The target is ribonuclease P protein component 2 from Acidilobus.

Target sequence: MITKPSGRPERKARVRRRYIVFEVLTAAELKEDSVRRALESKFQEIFGSESLVLSSFKVIHYDSRLHRGIVRVKSKYTDYAMAVMGLVREIDGVGLLMYPIATSGTVRRAMRKLQKS

Starting antibody Fv, with heavy (HC) and light (LC) chains each numbered sequentially: VH: QVQLVQSGAEVKKPGASVKVSCKASGYTLTVYYMNWVRQAPGQGLEWMGLILTIPGITNYAQKLQGRVTMTTDTSTSTAYMELRSLRSDDTAVYYCARFLYAGGLDYWGQGTLVTVSS VL: DIQMTQSPSSLSASVGDRVTITCKASQNVNIFLGWYQQKPGKAPKRLIYSYNRLQSGVPSRFSGSGSGTEFTLTISNLQPEDFATYYCQQDRGNSWTFGQGTKLEIK

The predicted pose of the binder on its target:
Amino acid sequence: MITKPSGRPERKARVRRRYIVFEVLTAAELKEDSVRRALESKFQEIFGSESLVLSSFKVIHYDSRLHRGIVRVKSKYTDYAMAVMGLVREIDGVGLLMYPIATSGTVRRAMRKLQKS
Amino acid sequence: QVQLVQSGAEVKKPGASVKVSCKASGYTLTVYYMNWVRQAPGQGLEWMGLILTIPGITNYAQKLQGRVTMTTDTSTSTAYMELRSLRSDDTAVYYCARFLYAGGLDYWGQGTLVTVSS
Amino acid sequence: DIQMTQSPSSLSASVGDRVTITCKASQNVNIFLGWYQQKPGKAPKRLIYSYNRLQSGVPSRFSGSGSGTEFTLTISNLQPEDFATYYCQQDRGNSWTFGQGTKLEIK
């Protein structure tokens, strides 16, 4: 914590982000664009376009072979990302389950956690 | 450790209401469906409804529409189920149960017996 | 509402047996079918989710199969602790309905 010389409360200067590693349980090999569209469209459907922008919610990576991906979101919207993840249960008629397996504060750690078995 | 701890048994008269609580610990209540399921003596499981605090979804079994309300209090991590206009055939054990991403109801409360008798 | 019909309503079996319980949905429920075990005086316990995925800590003698409208729970090498009532539940529709239950009794 850093206190300014004037004694005024320090304004938070930096937006903190969370990277959620998720896994998809499904028989189908899904393409990244399909996963991204499903998650981002669901977020917009439920919380609206303004919240999608304000939250910085985005699927930044998806590995079709591992059935794993990474969602970026501002830290205060982590619960919103979790809710949307639970609401996507079918993509292109294919039933699936999508759940978080790890979180991190950096993309690098998220990518490492995505690769772990 | 995920835990769901329910309020104690209740005895009610016909026409009264009951409000059963379910305190959740070990996870973030607001982003997972909380379900309510009841079981009359000697009978099977009956799904009553669910609530998802974020984004504010409730769905109730059709036969209970108008008589049931499900809510949460995020400050105490507690879910509530209120059943109004009680009848003798509402006598049952009432369960809360969490739905998680893996599908289905993975953790259940211990159950709350509600007895409706004159 | 999607109706879930279990068969049989009850069955008797011996330790070591292989038993099969069937659940039929009135509409396609995709993969969204779970199996639960309940012993007297206890809350139900999830065994199977997403029709064929085994809950962690559940013995591998339990398995789920099926698709769409017809699903099967199989218990191989039946053990004394498996005598209980079993329920299927779908969670695709607007109401997440249970089957009526199957009581598995010791012969």

Every structure and change in binding described here is computed, not measured.

The first mutant combines HC Ile57 to Leu, LC Phe32 to Trp, LC Tyr49 to Ser and LC Arg53 to Leu, and predicted binding is much weaker. Originally, Phe32 rests against target Arg89, Glu90 and Gly95, Tyr49 against target Leu97 and Arg53 against target Leu25, while Ile57 grazes target Leu87. The mutant cannot be placed reliably, so the starting design remains the baseline.

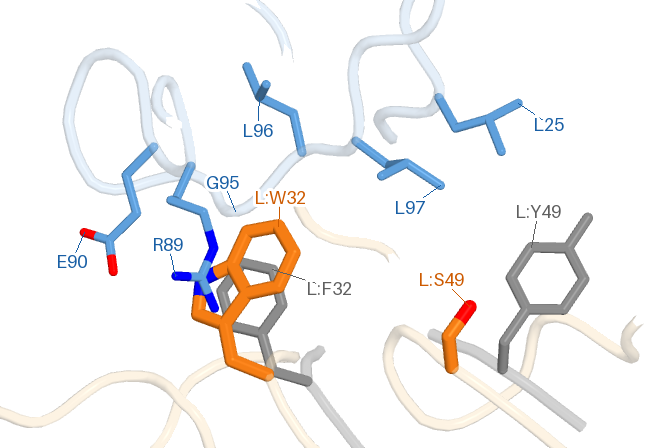
LC Phe32 to Trp and Tyr49 to Ser near target Arg89, Glu90 and Leu97, with old side chains gray, new ones orange and target residues blue. In every panel, a dashed line is a polar contact in that particular model; the text goes by what most predictions agree on, which may be fewer bonds.

LC Ile31 to Pro with LC Arg92 to Tyr is predicted to weaken binding greatly. Ile31 normally covers target Gly95 and Leu96, and Arg92 forms a salt bridge with target Glu90. No dependable pose emerges, but tyrosine lacks the charge for that bridge, and proline may distort CDR-L1.

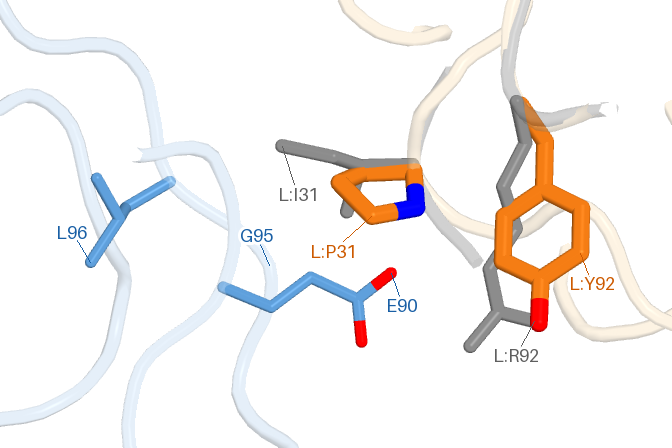
LC Ile31 to Pro and Arg92 to Tyr, overlaid on the earlier pose beside target Glu90, Gly95 and Leu96.

HC Tyr101 to Trp with LC Arg53 to Tyr leaves predicted binding essentially unchanged, and the baseline stands. Tryptophan keeps contact with target Met82, Gly86 and Pro100 but gives up target Tyr99 and a hydrogen bond to the Met82 backbone. HC Val31 also loses Met82. Tyr53 reaches target Leu97 as well as Leu25, perhaps offsetting these losses.

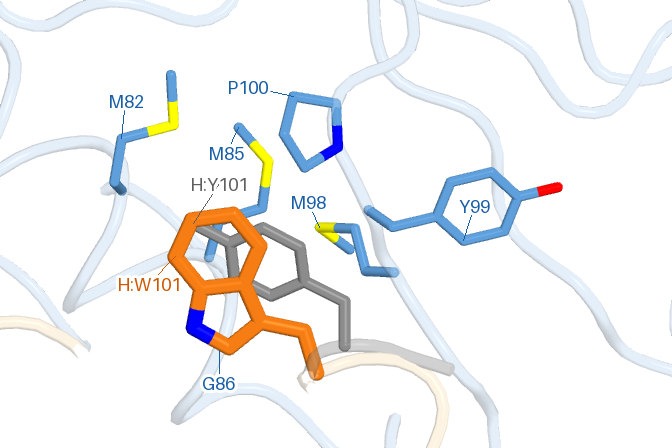
HC Tyr101 to Trp among target Met82, Gly86, Tyr99 and Pro100.

LC Arg53 to Val and LC Asp91 to Val together come out far behind in the prediction. In the baseline, Asp91 holds target Arg89 through both a salt bridge and a backbone hydrogen bond. Valine cannot pair with that charge, and at position 53 it may be too short to reach target Leu25. The mutant's pose is too uncertain to check either inference.

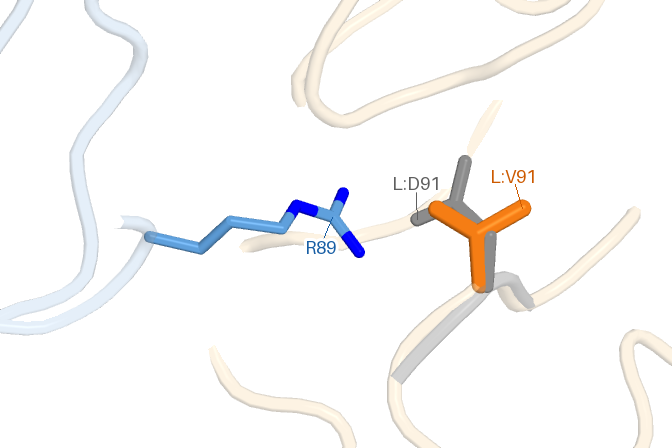
LC Asp91 to Val, overlaid on the earlier pose beside target Arg89.

With HC Leu52 to Tyr and HC Tyr101 to Phe, predicted binding is stronger, and this mutant becomes the baseline. Tyr52 lies against target Leu87, as leucine did. Phe101 retains target Gly86, Tyr99 and Pro100 while dropping its contacts with Met82, including the hydrogen bond. The hydroxyl at 101 thus seems dispensable, though the contacts do not explain the gain.

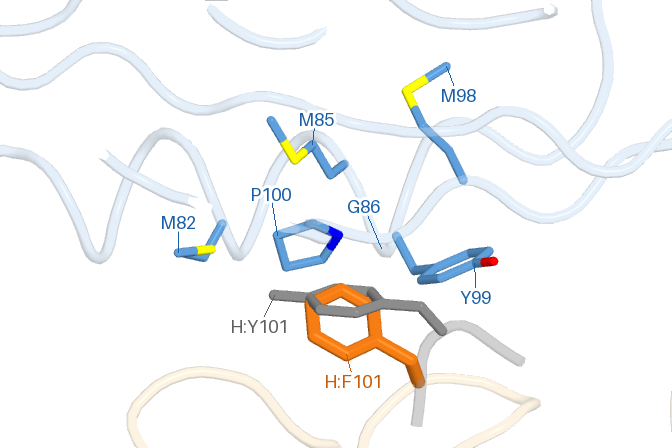
HC Tyr101 to Phe among target Met82, Gly86, Tyr99 and Pro100.

HC Pro55 to Phe with LC Arg53 to Leu underperforms heavily in silico. Proline fits against target Ile46 and Phe47, whereas phenylalanine trades Ile46 for target Tyr80. Leu53 only brushes target Leu25 and Leu97, loosening arginine's hold on Leu25. Hydrophobicity alone appears insufficient for this pair of sites.

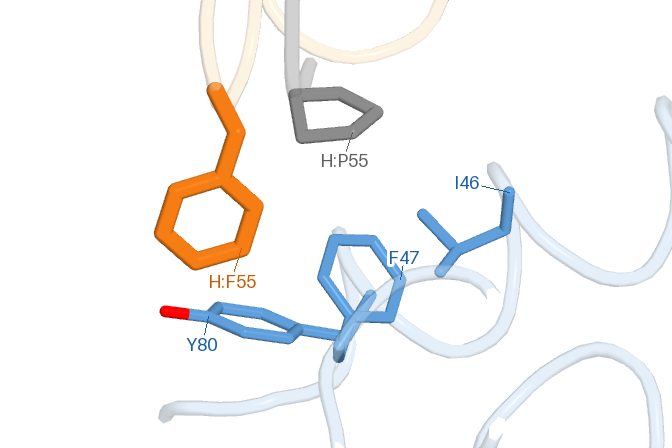
HC Pro55 to Phe beside target Ile46, Phe47 and Tyr80.

The next mutant carries HC Pro55 to Ile, LC Tyr49 to Asn, LC Ser50 to Arg and LC Arg92 to Lys, and is predicted to bind far more weakly. Its pose is unresolved. Lysine preserves the charge facing target Glu90, but the proline at target Ile46 and Phe47 is gone. Target Leu97, previously covered by Tyr49 and skimmed by Ser50, is offered a polar amide and a charge, probably poor partners for leucine.

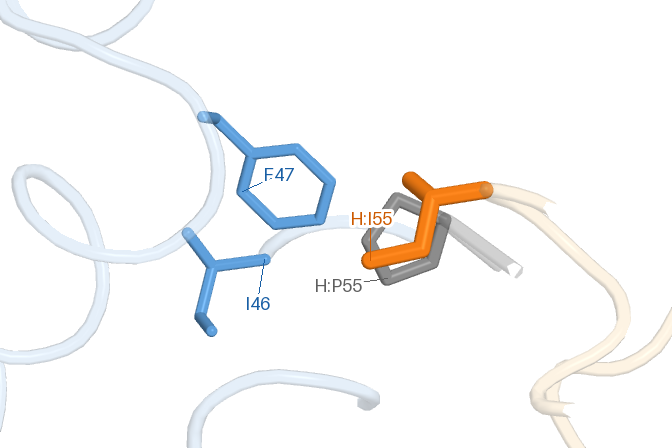
HC Pro55 to Ile beside target Ile46 and Phe47.

HC Thr53 to Ser with HC Phe99 to Val comes out ahead in the prediction, and both are carried forward. Neither position touches the target consistently, before or after. The smaller side chains may let CDR-H2 and CDR-H3 settle differently: in this baseline, HC Tyr52 hydrogen-bonds to the backbone of target Ala83 and lies along Ala83, Gly86 and Leu87.

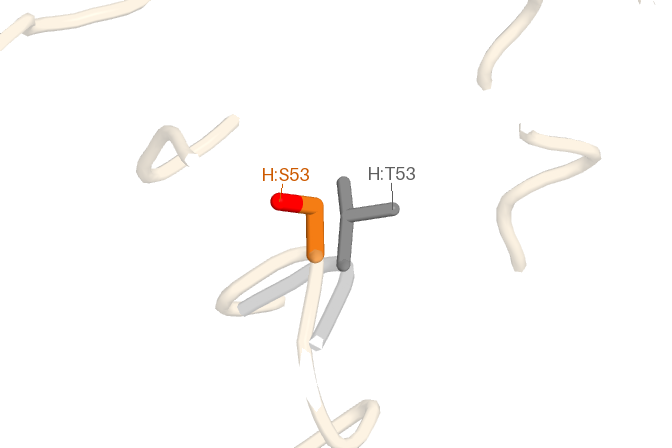
HC Thr53 to Ser, with no target residue near enough to draw.

LC Ile31 to Val plus LC Phe32 to Met is predicted to weaken binding. Position 31 moves from target Gly95 and Leu96 to Leu25 and Thr26, while Met32 keeps target Arg89 and Gly95 but exchanges Glu90 for Leu96 and Leu97. LC Asn30 loses its hydrogen bond to the target Gly93 backbone, and LC Tyr49 leaves Leu97. New contacts, including a salt bridge from LC Arg53 to target Glu23, apparently do not compensate.

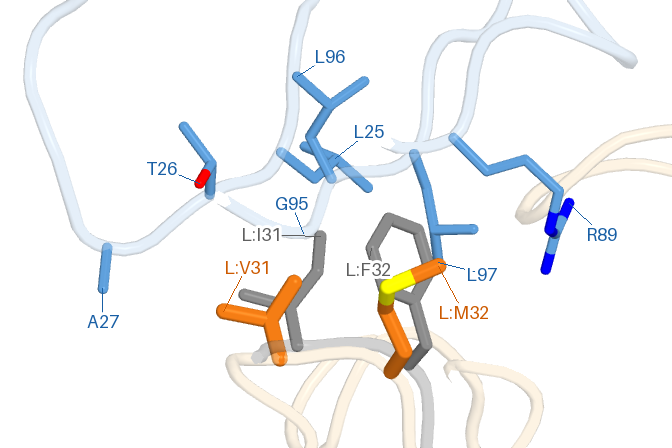
LC Ile31 to Val and Phe32 to Met near target Leu25, Arg89 and Gly95, with the old binder overlaid on the new pose.

Predicted binding is far weaker with HC Phe101 to Asp and LC Phe32 to Tyr. In the current baseline, Phe101 touches target Met82, Met85, Gly86, Tyr99 and Pro100. Aspartate, short and charged, holds none of this largely nonpolar patch. Tyr32 gains hydrogen bonds to the backbone of target Arg89 and Leu96 but leaves Glu90 and Gly95, and HC Thr30 loses its hydrogen bond to target Asp79.

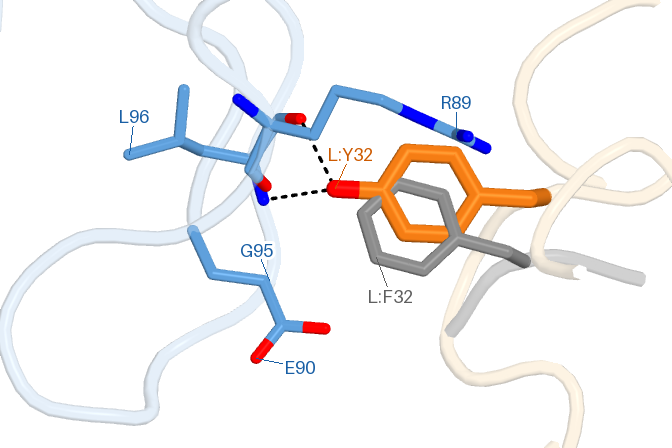
LC Phe32 to Tyr beside target Arg89, Glu90, Gly95 and Leu96.

Combining HC Tyr33 to Phe, HC Tyr52 to Leu, HC Pro55 to Val and LC Phe32 to Glu weakens predicted binding sharply. No trustworthy pose results. Leucine cannot make Tyr52's hydrogen bond to target Ala83, and Glu32 could be repelled by target Glu90. The other two mutations alter residues that met target Leu87, Ile46 and Phe47, so the cause remains open.

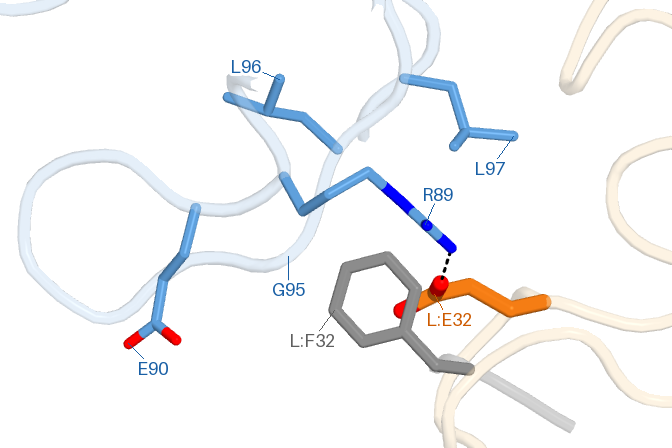
LC Phe32 to Glu near target Arg89, Glu90 and Gly95.

A mutant with HC Tyr33 to Ala, HC Tyr52 to Ser, LC Phe32 to Gln and LC Trp96 to Tyr falls far behind in silico. Ala33 and Ser52 no longer reach target Leu87 or its neighbors, Gln32 retains only target Arg89, and Tyr96 loses tryptophan's faint touch on that arginine. HC Val31 also releases target Ala83, and LC Asp91 loses its backbone hydrogen bond to Arg89. The aromatic rings probably supplied surface that smaller residues cannot.

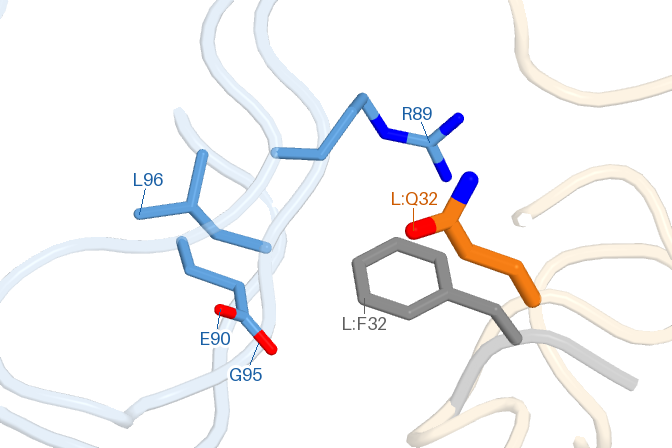
LC Phe32 to Gln near target Arg89, Glu90 and Gly95.

HC Met34 to Asp, HC Ala102 to Gly, HC Gly104 to Ala and LC Tyr51 to His together outperform the baseline in silico and replace it. Ala102 only skimmed target Leu97, whereas the backbone of Gly102 hydrogen-bonds to target Arg89. Ala104 brings a methyl group against target Tyr99, where glycine made no lasting contact. Positions 34 and 51 stay clear of the target, making CDR-H3 the likelier source of the gain, though no mutation is tested alone.

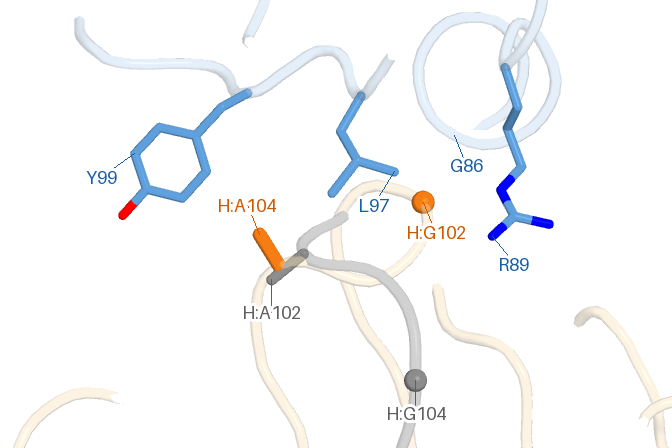
HC Ala102 to Gly and Gly104 to Ala near target Arg89, Leu97 and Tyr99, with the old binder overlaid on the new pose.

HC Tyr33 to Gln with HC Gly102 to Val comes out behind in the prediction. Tyr33's hydrogen bond to the target Gly86 backbone disappears, as does Gly102's to target Arg89. HC Tyr52 also lets go of target Ala83 and Gly86, while HC Ile57 picks up target Ile46. Since neither alanine nor valine at 102 bonds to Arg89, a side chain there may obstruct the required backbone position.

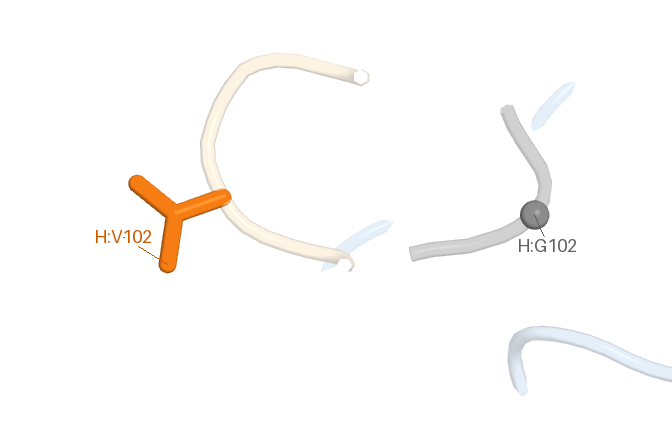
HC Gly102 to Val, with the old binder overlaid on the new pose and no target residue near enough to draw.

For LC Phe32 to Leu with LC Arg53 to Ile, predicted binding is much weaker. Leucine keeps target Arg89 but not Glu90 or Gly95, and isoleucine loses target Leu25. LC Asn30 gains contact with Gly95, seemingly too little to make up for the ring and the long arginine side chain.

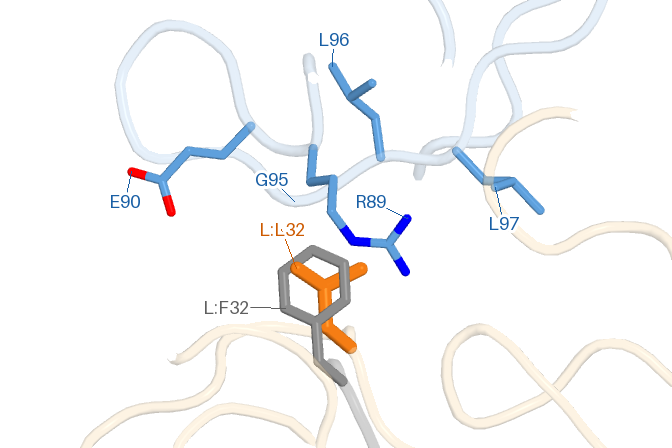
LC Phe32 to Leu near target Arg89, Glu90 and Gly95.

The best design is therefore the baseline carrying HC Met34 to Asp, Leu52 to Tyr, Thr53 to Ser, Phe99 to Val, Tyr101 to Phe, Ala102 to Gly and Gly104 to Ala, plus LC Tyr51 to His. Its modelled interface is confident, and it is predicted to bind far more strongly than the starting design.

Final sequence: VH: QVQLVQSGAEVKKPGASVKVSCKASGYTLTVYYDNWVRQAPGQGLEWMGLIYSIPGITNYAQKLQGRVTMTTDTSTSTAYMELRSLRSDDTAVYYCARVLFGGALDYWGQGTLVTVSS VL: DIQMTQSPSSLSASVGDRVTITCKASQNVNIFLGWYQQKPGKAPKRLIYSHNRLQSGVPSRFSGSGSGTEFTLTISNLQPEDFATYYCQQDRGNSWTFGQGTKLEIK

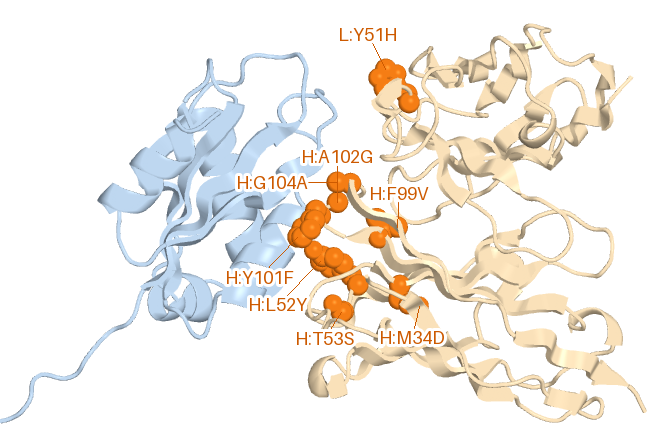
The final complex, with the target pale blue, the binder pale orange and side chains that differ from the start as orange spheres.

The predictions favor a binder that covers the target's helical surface with nonpolar and aromatic groups: HC Val31 and Ile54 at Ala83, HC Pro55 at Ile46 and Phe47, and HC Tyr33 and Tyr52 bonding to the backbone of Gly86 and Ala83. Target Tyr99 and Pro100 suit an aromatic ring at HC 101, with a small alanine at HC 104. At the target's charged loop, the favored arrangement is LC Asp91 and HC Gly102 holding Arg89, LC Arg92 pairing with Glu90, and LC Phe32 lying across both. Beside them, LC Asn30 and Ile31 meet target Gly93 and Gly95, LC Tyr49 covers target Leu97, and LC 53 seems to need the reach of arginine or tyrosine to touch target Leu25.

Although mutations were always tested in groups, the predictions argue against replacing LC Phe32 or HC Pro55, removing either salt bridge, shrinking the HC tyrosines, placing aspartate at HC 101, or adding a side chain at HC 102.